The target is a Mur ligase C-terminal domain-containing protein from Bacillota, possibly just one domain of it. The binding site spans several helices and their adjoining loops, and is largely polar and charged, with a few hydrophobic side chains.

Target sequence: MQKFFGRLEPVPNKLDLNILLDYAHTPSSLKNVLETVTAYAKGRVICAWGVGGDRDTAKRPIMGEISGKFADYTILMSDQVRGEDPEKILREIEAGLKNITKNYEIVIDRKEGIEKAIRMAKKEDTILIPGFRT

The starting binder, a helical miniprotein of 86 residues: MEELTEEQIELRRELLRKLVEKEKPVIEFVREFLRKVEAGELSEEEYEELGEKALSAISEVFAAFIRAIRAMRRRDYEQMRNYVEV

Predicted complex (target, then binder):
Amino acid sequence: MQKFFGRLEPVPNKLDLNILLDYAHTPSSLKNVLETVTAYAKGRVICAWGVGGDRDTAKRPIMGEISGKFADYTILMSDQVRGEDPEKILREIEAGLKNITKNYEIVIDRKEGIEKAIRMAKKEDTILIPGFRT
Amino acid sequence: MEELTEEQIELRRELLRKLVEKEKPVIEFVREFLRKVEAGELSEEEYEELGEKALSAISEVFAAFIRAIRAMRRRDYEQMRNYVEV
Repeated sequence: MQKFFGRLEPVPNKLDLNILLDYAHTPSSLKNVLETVTAYAKGRVICAWGVGGDRDTAKRPIMGEISGKFADYTILMSDQVRGEDPEKILREIEAGLKNITKNYEIVIDRKEGIEKAIRMAKKEDTILIPGFRT
Repeated sequence: MEELTEEQIELRRELLRKLVEKEKPVIEFVREFLRKVEAGELSEEEYEELGEKALSAISEVFAAFIRAIRAMRRRDYEQMRNYVEV
């Protein structure tokens, strides 16, 4: 199945929250999806994400900068780490993010990161979860 | 309730100052880009590269305005302080 950048798939919920999933996993795709969401969102854009353990580590601080520039709040959380230290991955992302904003936190456990995003969100906020894979 | 506290006023002023400072280099960049176009100083590749940089810079300023306005409308002091402290 061919993958699509910028596909913003809503998650049905009873909390009256706009929760969007997207496949974005590169600097350019993350920037594009965040530009779109932040331009149309009526409330905050809370971006909860991380990257998997893979060979392309150079994108990590770049994507952190992008998240800080375009999201109102960033939750850095684990993805599929594949044997790499999850905290190391998140600290490399943070190295870019911290130069842009203090409006972020690290929640290493992915489930807890998503739960934190839902708990902090208010009506009209958008929760964006990029890097979503089937 | 329409009155702002002294702290709210100071944070809003500082956010506005940061927005204006962020805007200045974008204006300067666009002005220099146009000068180079008029002078014929750009290759086709340079046109594309500088155009993309201009769009990216404009997008970043727009996002900063949006985030600041959202924080002000929500009266989110923590978020406002975090923006001014970076």

Every structure and every effect on binding described here is a computed prediction, not a measurement.

## Mutant 1: Q8E/I66L

Binder Gln8, on helix 1, has no lasting target contact, and Ile66, on helix 2, only grazes target Thr38 and Ala39. Compared with the starting binder, the mutant shows a predicted gain in affinity. Glu8 and Leu66 sit much as their predecessors do, but binder Phe62 now rests against target Ala39. Leucine may seat helix 2 better, though neither substitution is tested alone. This mutant becomes the current lead.

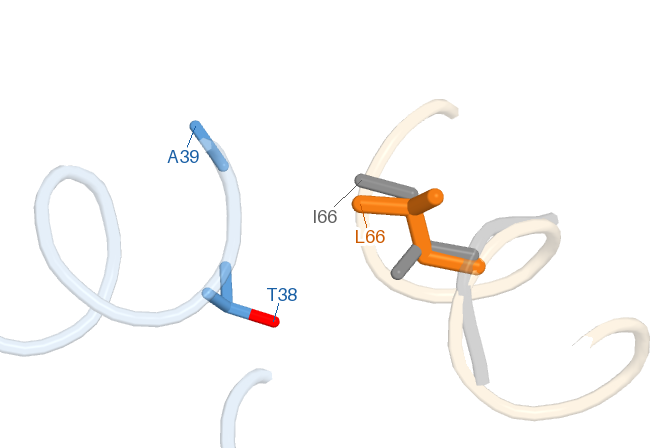
I66L beside target Thr38 and Ala39, with the old side chain in gray, the new one in orange and target residues in blue. Here and below, any dashes link polar atoms that lie close in one sampled model; the discussion ignores those that don't recur across predictions.

## Mutant 2: E60R/R74K

Binder Glu60 forms a salt bridge with target Lys69, while binder Arg74 pairs with target Asp125 and lies against target Arg44. After E60R/R74K, the binder is predicted to bind far more loosely. It has no reliable modelled placement, so its contacts are unknown. Arg60 probably repels the lysine that glutamate attracts, and the shorter Lys74 may add to the loss.

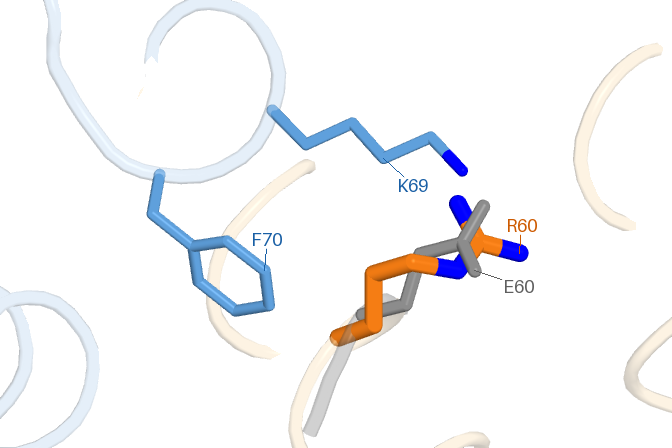
E60R overlaid on the lead's pose, near target Lys69 and Phe70.

## Mutant 3: R67N/N82Y

Binder Arg67 hydrogen-bonds to the backbone of target Lys69 and touches target Asp72. On helix 3, binder Asn82 lies against target Lys102 and hydrogen-bonds to target Asn103. The short version for R67N/N82Y: much worse predicted binding. No dependable complex emerges. Asparagine may be too short to replace arginine, and tyrosine too bulky to fit against the target loop.

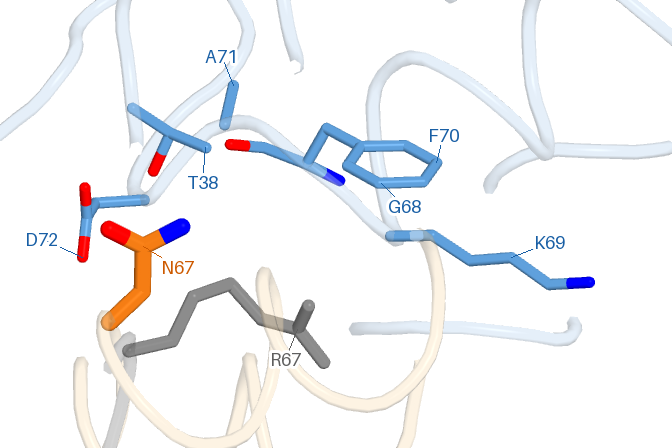
R67N overlaid on the lead's pose, near target Lys69, Phe70 and Asp72.

## Mutant 4: L66D/R74Y

Binder Leu66 brushes target Thr38 and Ala39, and binder Arg74 pairs with target Asp125. L66D/R74Y is predicted to strongly disfavor binding. The binder's position becomes uncertain. Tyrosine cannot keep the salt bridge, and aspartate would bring a charge next to uncharged side chains, so either could be responsible.

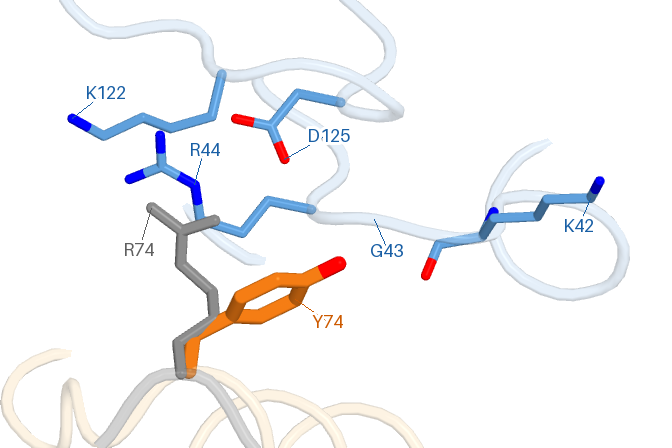
R74Y overlaid on the lead's pose, near target Arg44, Lys122 and Asp125.

## Mutant 5: R67E/N82T

Binder Arg67 reaches target Lys69 and Asp72, and binder Asn82 bonds to target Asn103. Compared with the current lead, the binder carrying R67E/N82T shows a large predicted loss of affinity. It cannot be placed with any certainty. Glutamate cannot donate arginine's hydrogen bond and probably repels target Asp72, while threonine may fall short of target Asn103.

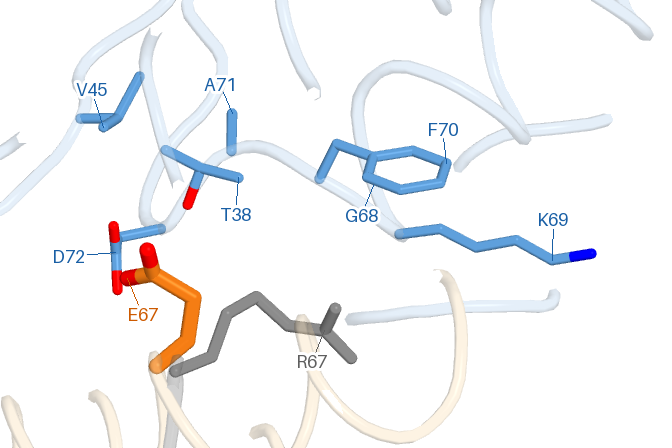
R67E overlaid on the lead's pose, near target Lys69, Phe70 and Asp72.

## Mutant 6: R67H/V86L

Binder Arg67 bonds to the backbone of target Lys69, and the binder's last residue, Val86, nestles against target Ile100, Thr101 and Lys102. After R67H/V86L, the binder is expected to bind more loosely. His67 bonds to the backbone of target Phe70 instead, and binder Arg70 loses a hydrogen bond to target Thr38 while gaining contact with target Gly43. Leu86 keeps valine's partners. The shorter, mostly neutral histidine is a plausible cause, but it is not tested alone.

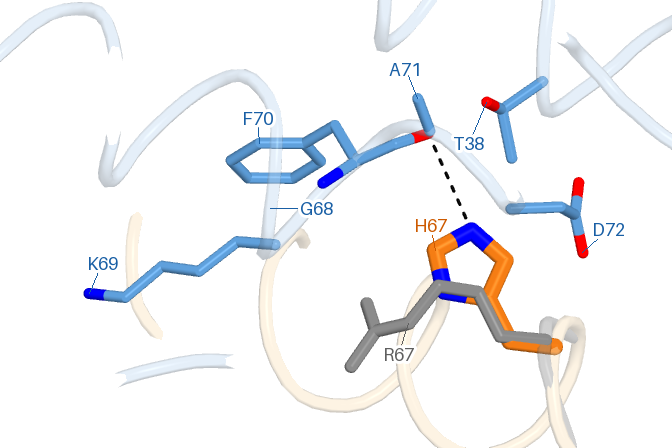
R67H beside target Lys69, Phe70, Ala71 and Asp72.

## Mutant 7: R74H/V86Y

Binder Arg74 pairs with target Asp125, and binder Val86 sits along target Ile100 to Lys102. The short version for R74H/V86Y: much worse binding is expected. The modelled complex is unreliable. Histidine probably gives up the salt bridge, and tyrosine may be too large for valine's place.

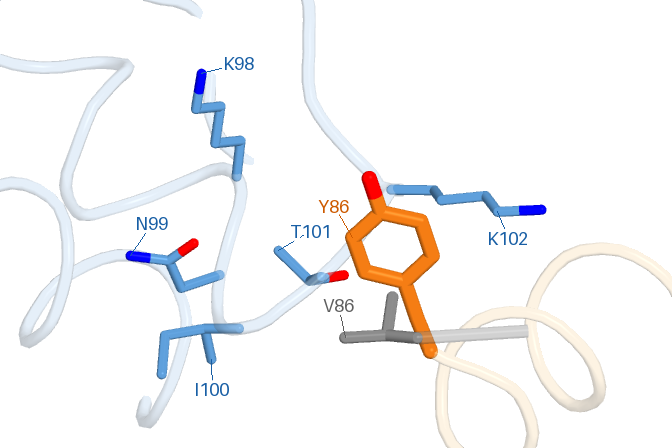
V86Y beside target Lys98 through Lys102.

## Mutant 8: L66E/N82D

Binder Leu66 lightly contacts target Thr38 and Ala39, while binder Asn82 meets target Lys102 and Asn103. L66E/N82D strongly disfavors binding in the prediction. No clear binding geometry results. Glu66 may be costly to shield from water, and Asp82, although shaped like asparagine, lacks its hydrogen-bond donor.

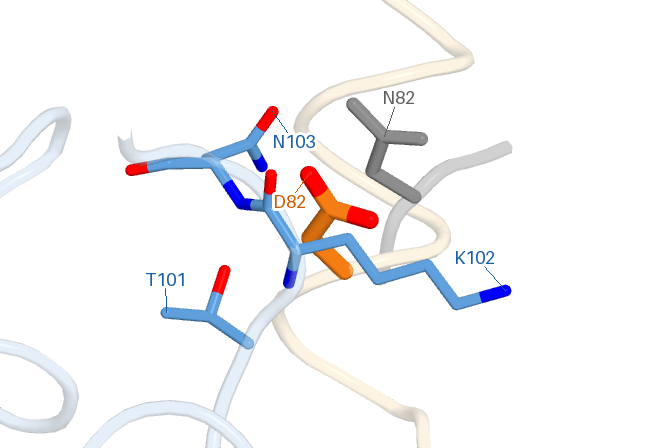
N82D overlaid on the lead's pose, near target Thr101, Lys102 and Asn103.

## Mutant 9: R12Q

Binder Arg12, on helix 1, makes no persistent contact with the target. Compared with the current lead, the binder carrying R12Q shows a large computed gain in affinity.

Gln12 makes none either, but the contacts of helix 2 change. Binder Leu66 settles onto target Thr38, binder Arg67 leans on target Phe70 instead of Lys69, and binder Arg70 trades a hydrogen bond to target Thr38 for one to the backbone of target Ala39. Binder Phe62 leaves that alanine. Removing a positive charge may act indirectly through the binder's fold, but the contacts do not show how. R12Q is carried forward.

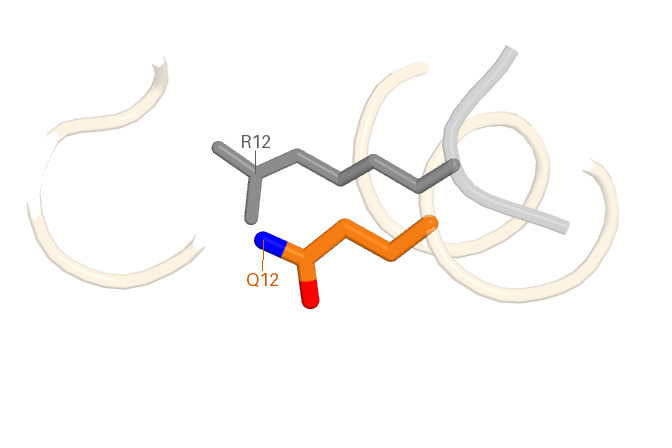
R12Q, with no target residue near enough to draw.

## Mutant 10: R67T/D76S

Binder Arg67 bonds to the backbone of target Lys69 and lies against target Phe70 and Asp72. Binder Asp76, in a loop, has no regular target partner. After R67T/D76S, the binder is predicted to bind much more loosely. Its placement is unresolved. Threonine probably lacks the reach needed at position 67, though Ser76 could also disturb the loop.

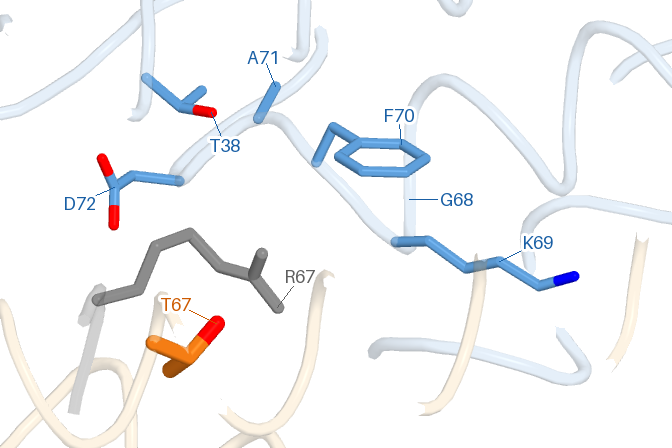
R67T beside target Lys69, Phe70 and Asp72.

## Mutant 11: E60D/R70Q

Binder Glu60 pairs with target Lys69, and binder Arg70 hydrogen-bonds to the backbone of target Thr38, Ala39 and Ala41. The short version for E60D/R70Q: worse predicted binding.

Asp60 forms salt bridges with target Lys31 and Lys69, and binder Ser56 also bonds to target Lys31. However, Gln70 only skims target Ala41, and binder Arg67 and Arg74 lose their packing against target Phe70 and Arg44, respectively. Arginine suits the exposed carbonyls at the end of a helix, and losing those bonds probably outweighs the new ones.

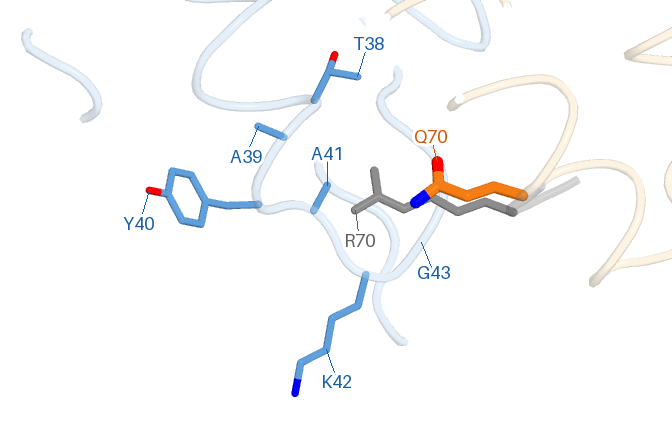
R70Q beside target Thr38 through Gly43.

## Mutant 12: Y83I

Binder Tyr83, on helix 3, rests on target Ile100. Y83I is computed to strongly disfavor binding. The mutant finds no convincing position on the target. Because isoleucine is also hydrophobic, the loss suggests that tyrosine's reach or flat ring matters here.

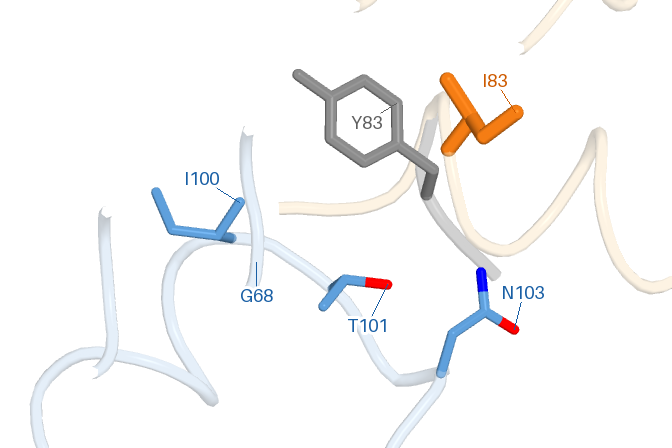
Y83I overlaid on the lead's pose, near target Gly68, Ile100, Thr101 and Asn103.

## Mutant 13: K22Y

Binder Lys22 extends from helix 1 to hydrogen-bond with the backbone of target Ile100. Compared with the current lead, the binder carrying K22Y shows a large predicted loss of affinity. Tyr22 holds no stable target contact. Helix 2 gains some contacts and loses others, including the bonds from binder Arg70 to the backbone of target Ala39 and Ala41. The flexible lysine probably provides a tether that a rigid ring cannot.

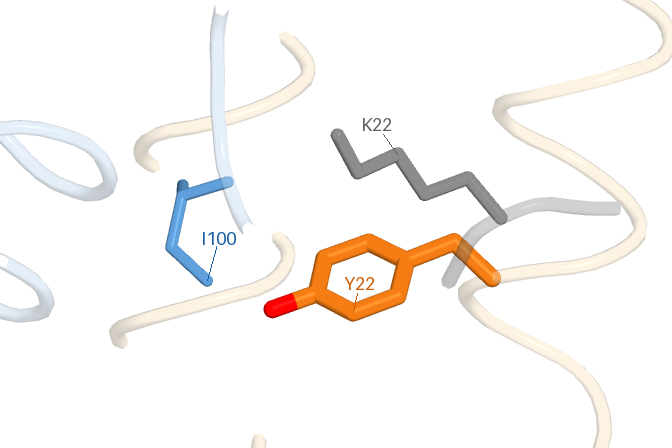
K22Y beside target Ile100.

## Mutant 14: E23L/Q79G

Binder Glu23, on helix 1, has no lasting target contact. Binder Gln79, on helix 3, hydrogen-bonds to target Asp72 and, through its own backbone, to target Asn103. After E23L/Q79G, the binder is expected to bind tighter.

Gly79 keeps the backbone bond, and Leu23 stays off the interface. Binder Arg67 gains a salt bridge with target Asp72 and contacts with target Thr38 and Ala71, while binder Asn82 loses a backbone bond to target Thr101. Removing the glutamine side chain may free the aspartate for arginine, though Leu23 could also help within the binder. Both substitutions join the lead.

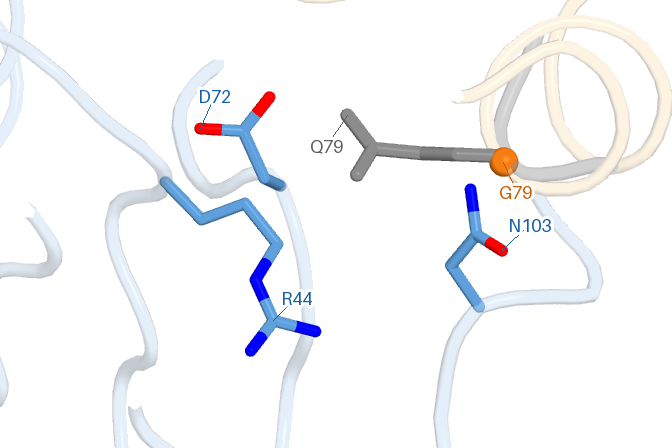
Q79G beside target Arg44, Asp72 and Asn103.

## Mutant 15: S56A

Binder Ser56, on helix 2, just brushes target Lys31. The short version for S56A: essentially no predicted change in binding. Ala56 makes the same glancing contact, suggesting that the hydroxyl adds little here. The current lead keeps serine.

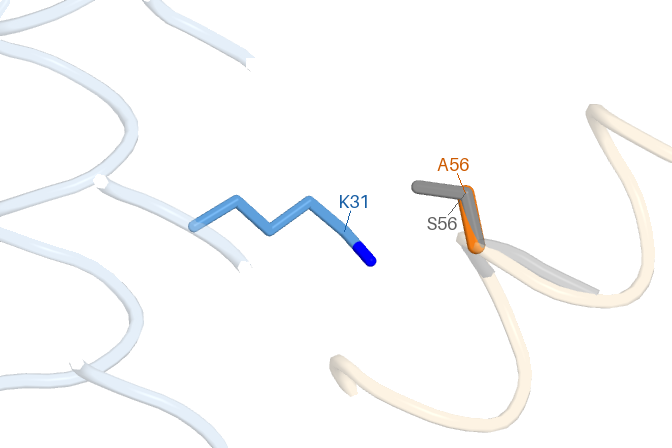
S56A beside target Lys31.

## Mutant 16: G79S/N82V

Binder Gly79 and Asn82 both hydrogen-bond to target Asn103, and Asn82 also bonds backbone to backbone with target Lys102. G79S/N82V is predicted to strongly disfavor binding. The complex is too uncertain to interpret. Valine has no side-chain hydrogen bonds to offer and suits helices poorly, while serine may crowd the space that glycine leaves.

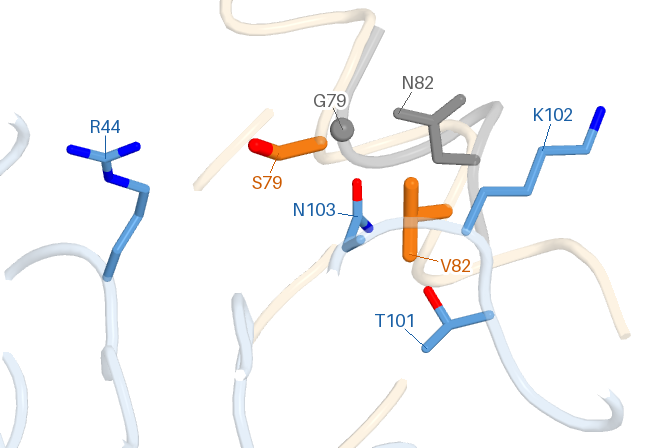
G79S/N82V overlaid on the lead's pose, near target Arg44, Lys102 and Asn103.

## Mutant 17: K22T/V86L

Binder Lys22 bonds to the backbone of target Ile100, and binder Val86 lies along target Asn99 to Lys102. Compared with the current lead, the binder carrying K22T/V86L shows a large computed loss of affinity. It has no trustworthy placement. Threonine is probably too short for lysine's bond, which would fit the K22Y result, but Leu86 may share the blame.

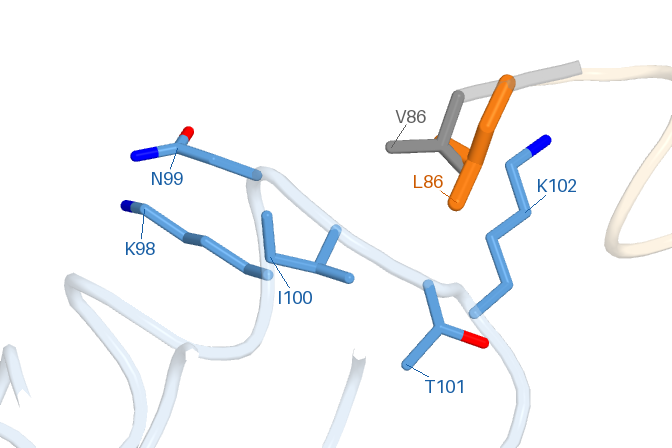
V86L beside target Lys98 through Lys102.

## Mutant 18: N82E/V86Q

Binder Asn82 and Val86 together cover the target from Asn99 to Asn103. After N82E/V86Q, the binder is predicted to bind far more loosely. No settled arrangement is found. Both replacements are longer and may fit this stretch poorly, with glutamate also removing a hydrogen-bond donor and glutamine replacing a nonpolar surface.

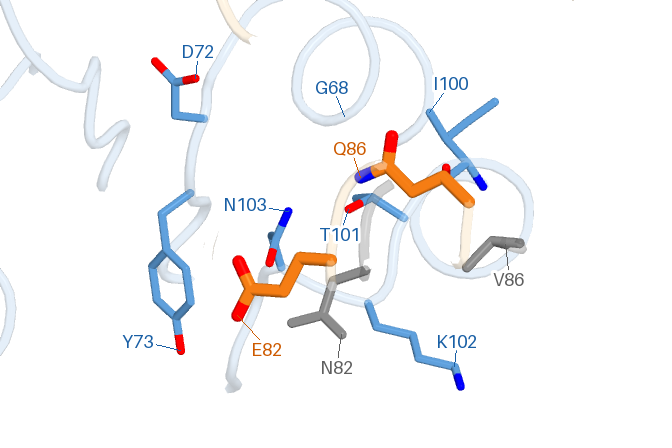
N82E/V86Q overlaid on the lead's pose, near target Asp72 and Ile100 through Asn103.

## The best design and what the target favors

The best design is mutant 14, which carries Q8E/R12Q/E23L/I66L/Q79G. It is predicted to bind far better than the starting binder, with a confidently modelled interface.

Its sequence: MEELTEEEIELQRELLRKLVEKLKPVIEFVREFLRKVEAGELSEEEYEELGEKALSAISEVFAAFLRAIRAMRRRDYEGMRNYVEV

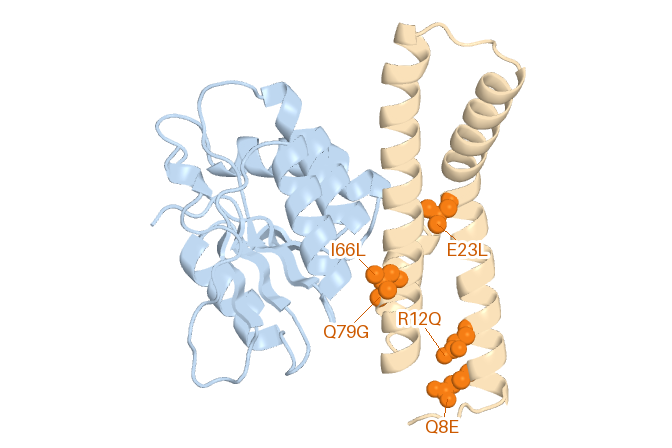
The whole final complex, with the target in pale blue, the binder in pale orange and side chains that differ from the start as orange spheres.

On binder helix 2, the predictions favor long, positively charged hydrogen-bond donors. Arg67 engages target Asp72 and the backbone of target Lys69, and Arg70 binds the backbone of target Thr38, Ala39 and Ala41. Binder Arg74 pairs with a target aspartate, Asp125 at first and Asp72 in the best design. Supporting these are binder Glu60 opposite target Lys69, binder Ser59 bonded to target Glu35, and the nonpolar binder residues Ala63 and Leu66 against target Phe70 and Thr38, respectively.

Along target Asn99 to Asn103, the predictions favor a binder with lysine at 22, tyrosine at 83, a short neutral amide at 82 and a compact hydrophobic residue at 86. Lys22 and Tyr83 have the clearest support, because each is replaced on its own. Position 79 can make its bond without a side chain, and away from the interface, glutamine is strongly preferred to arginine at 12.

The predictions argue against shortening the binder's interface arginines, reversing the charge at 60, placing an acid at 66, replacing Asn82 or enlarging Val86. These cautions all come from paired substitutions, so the share of each remains uncertain.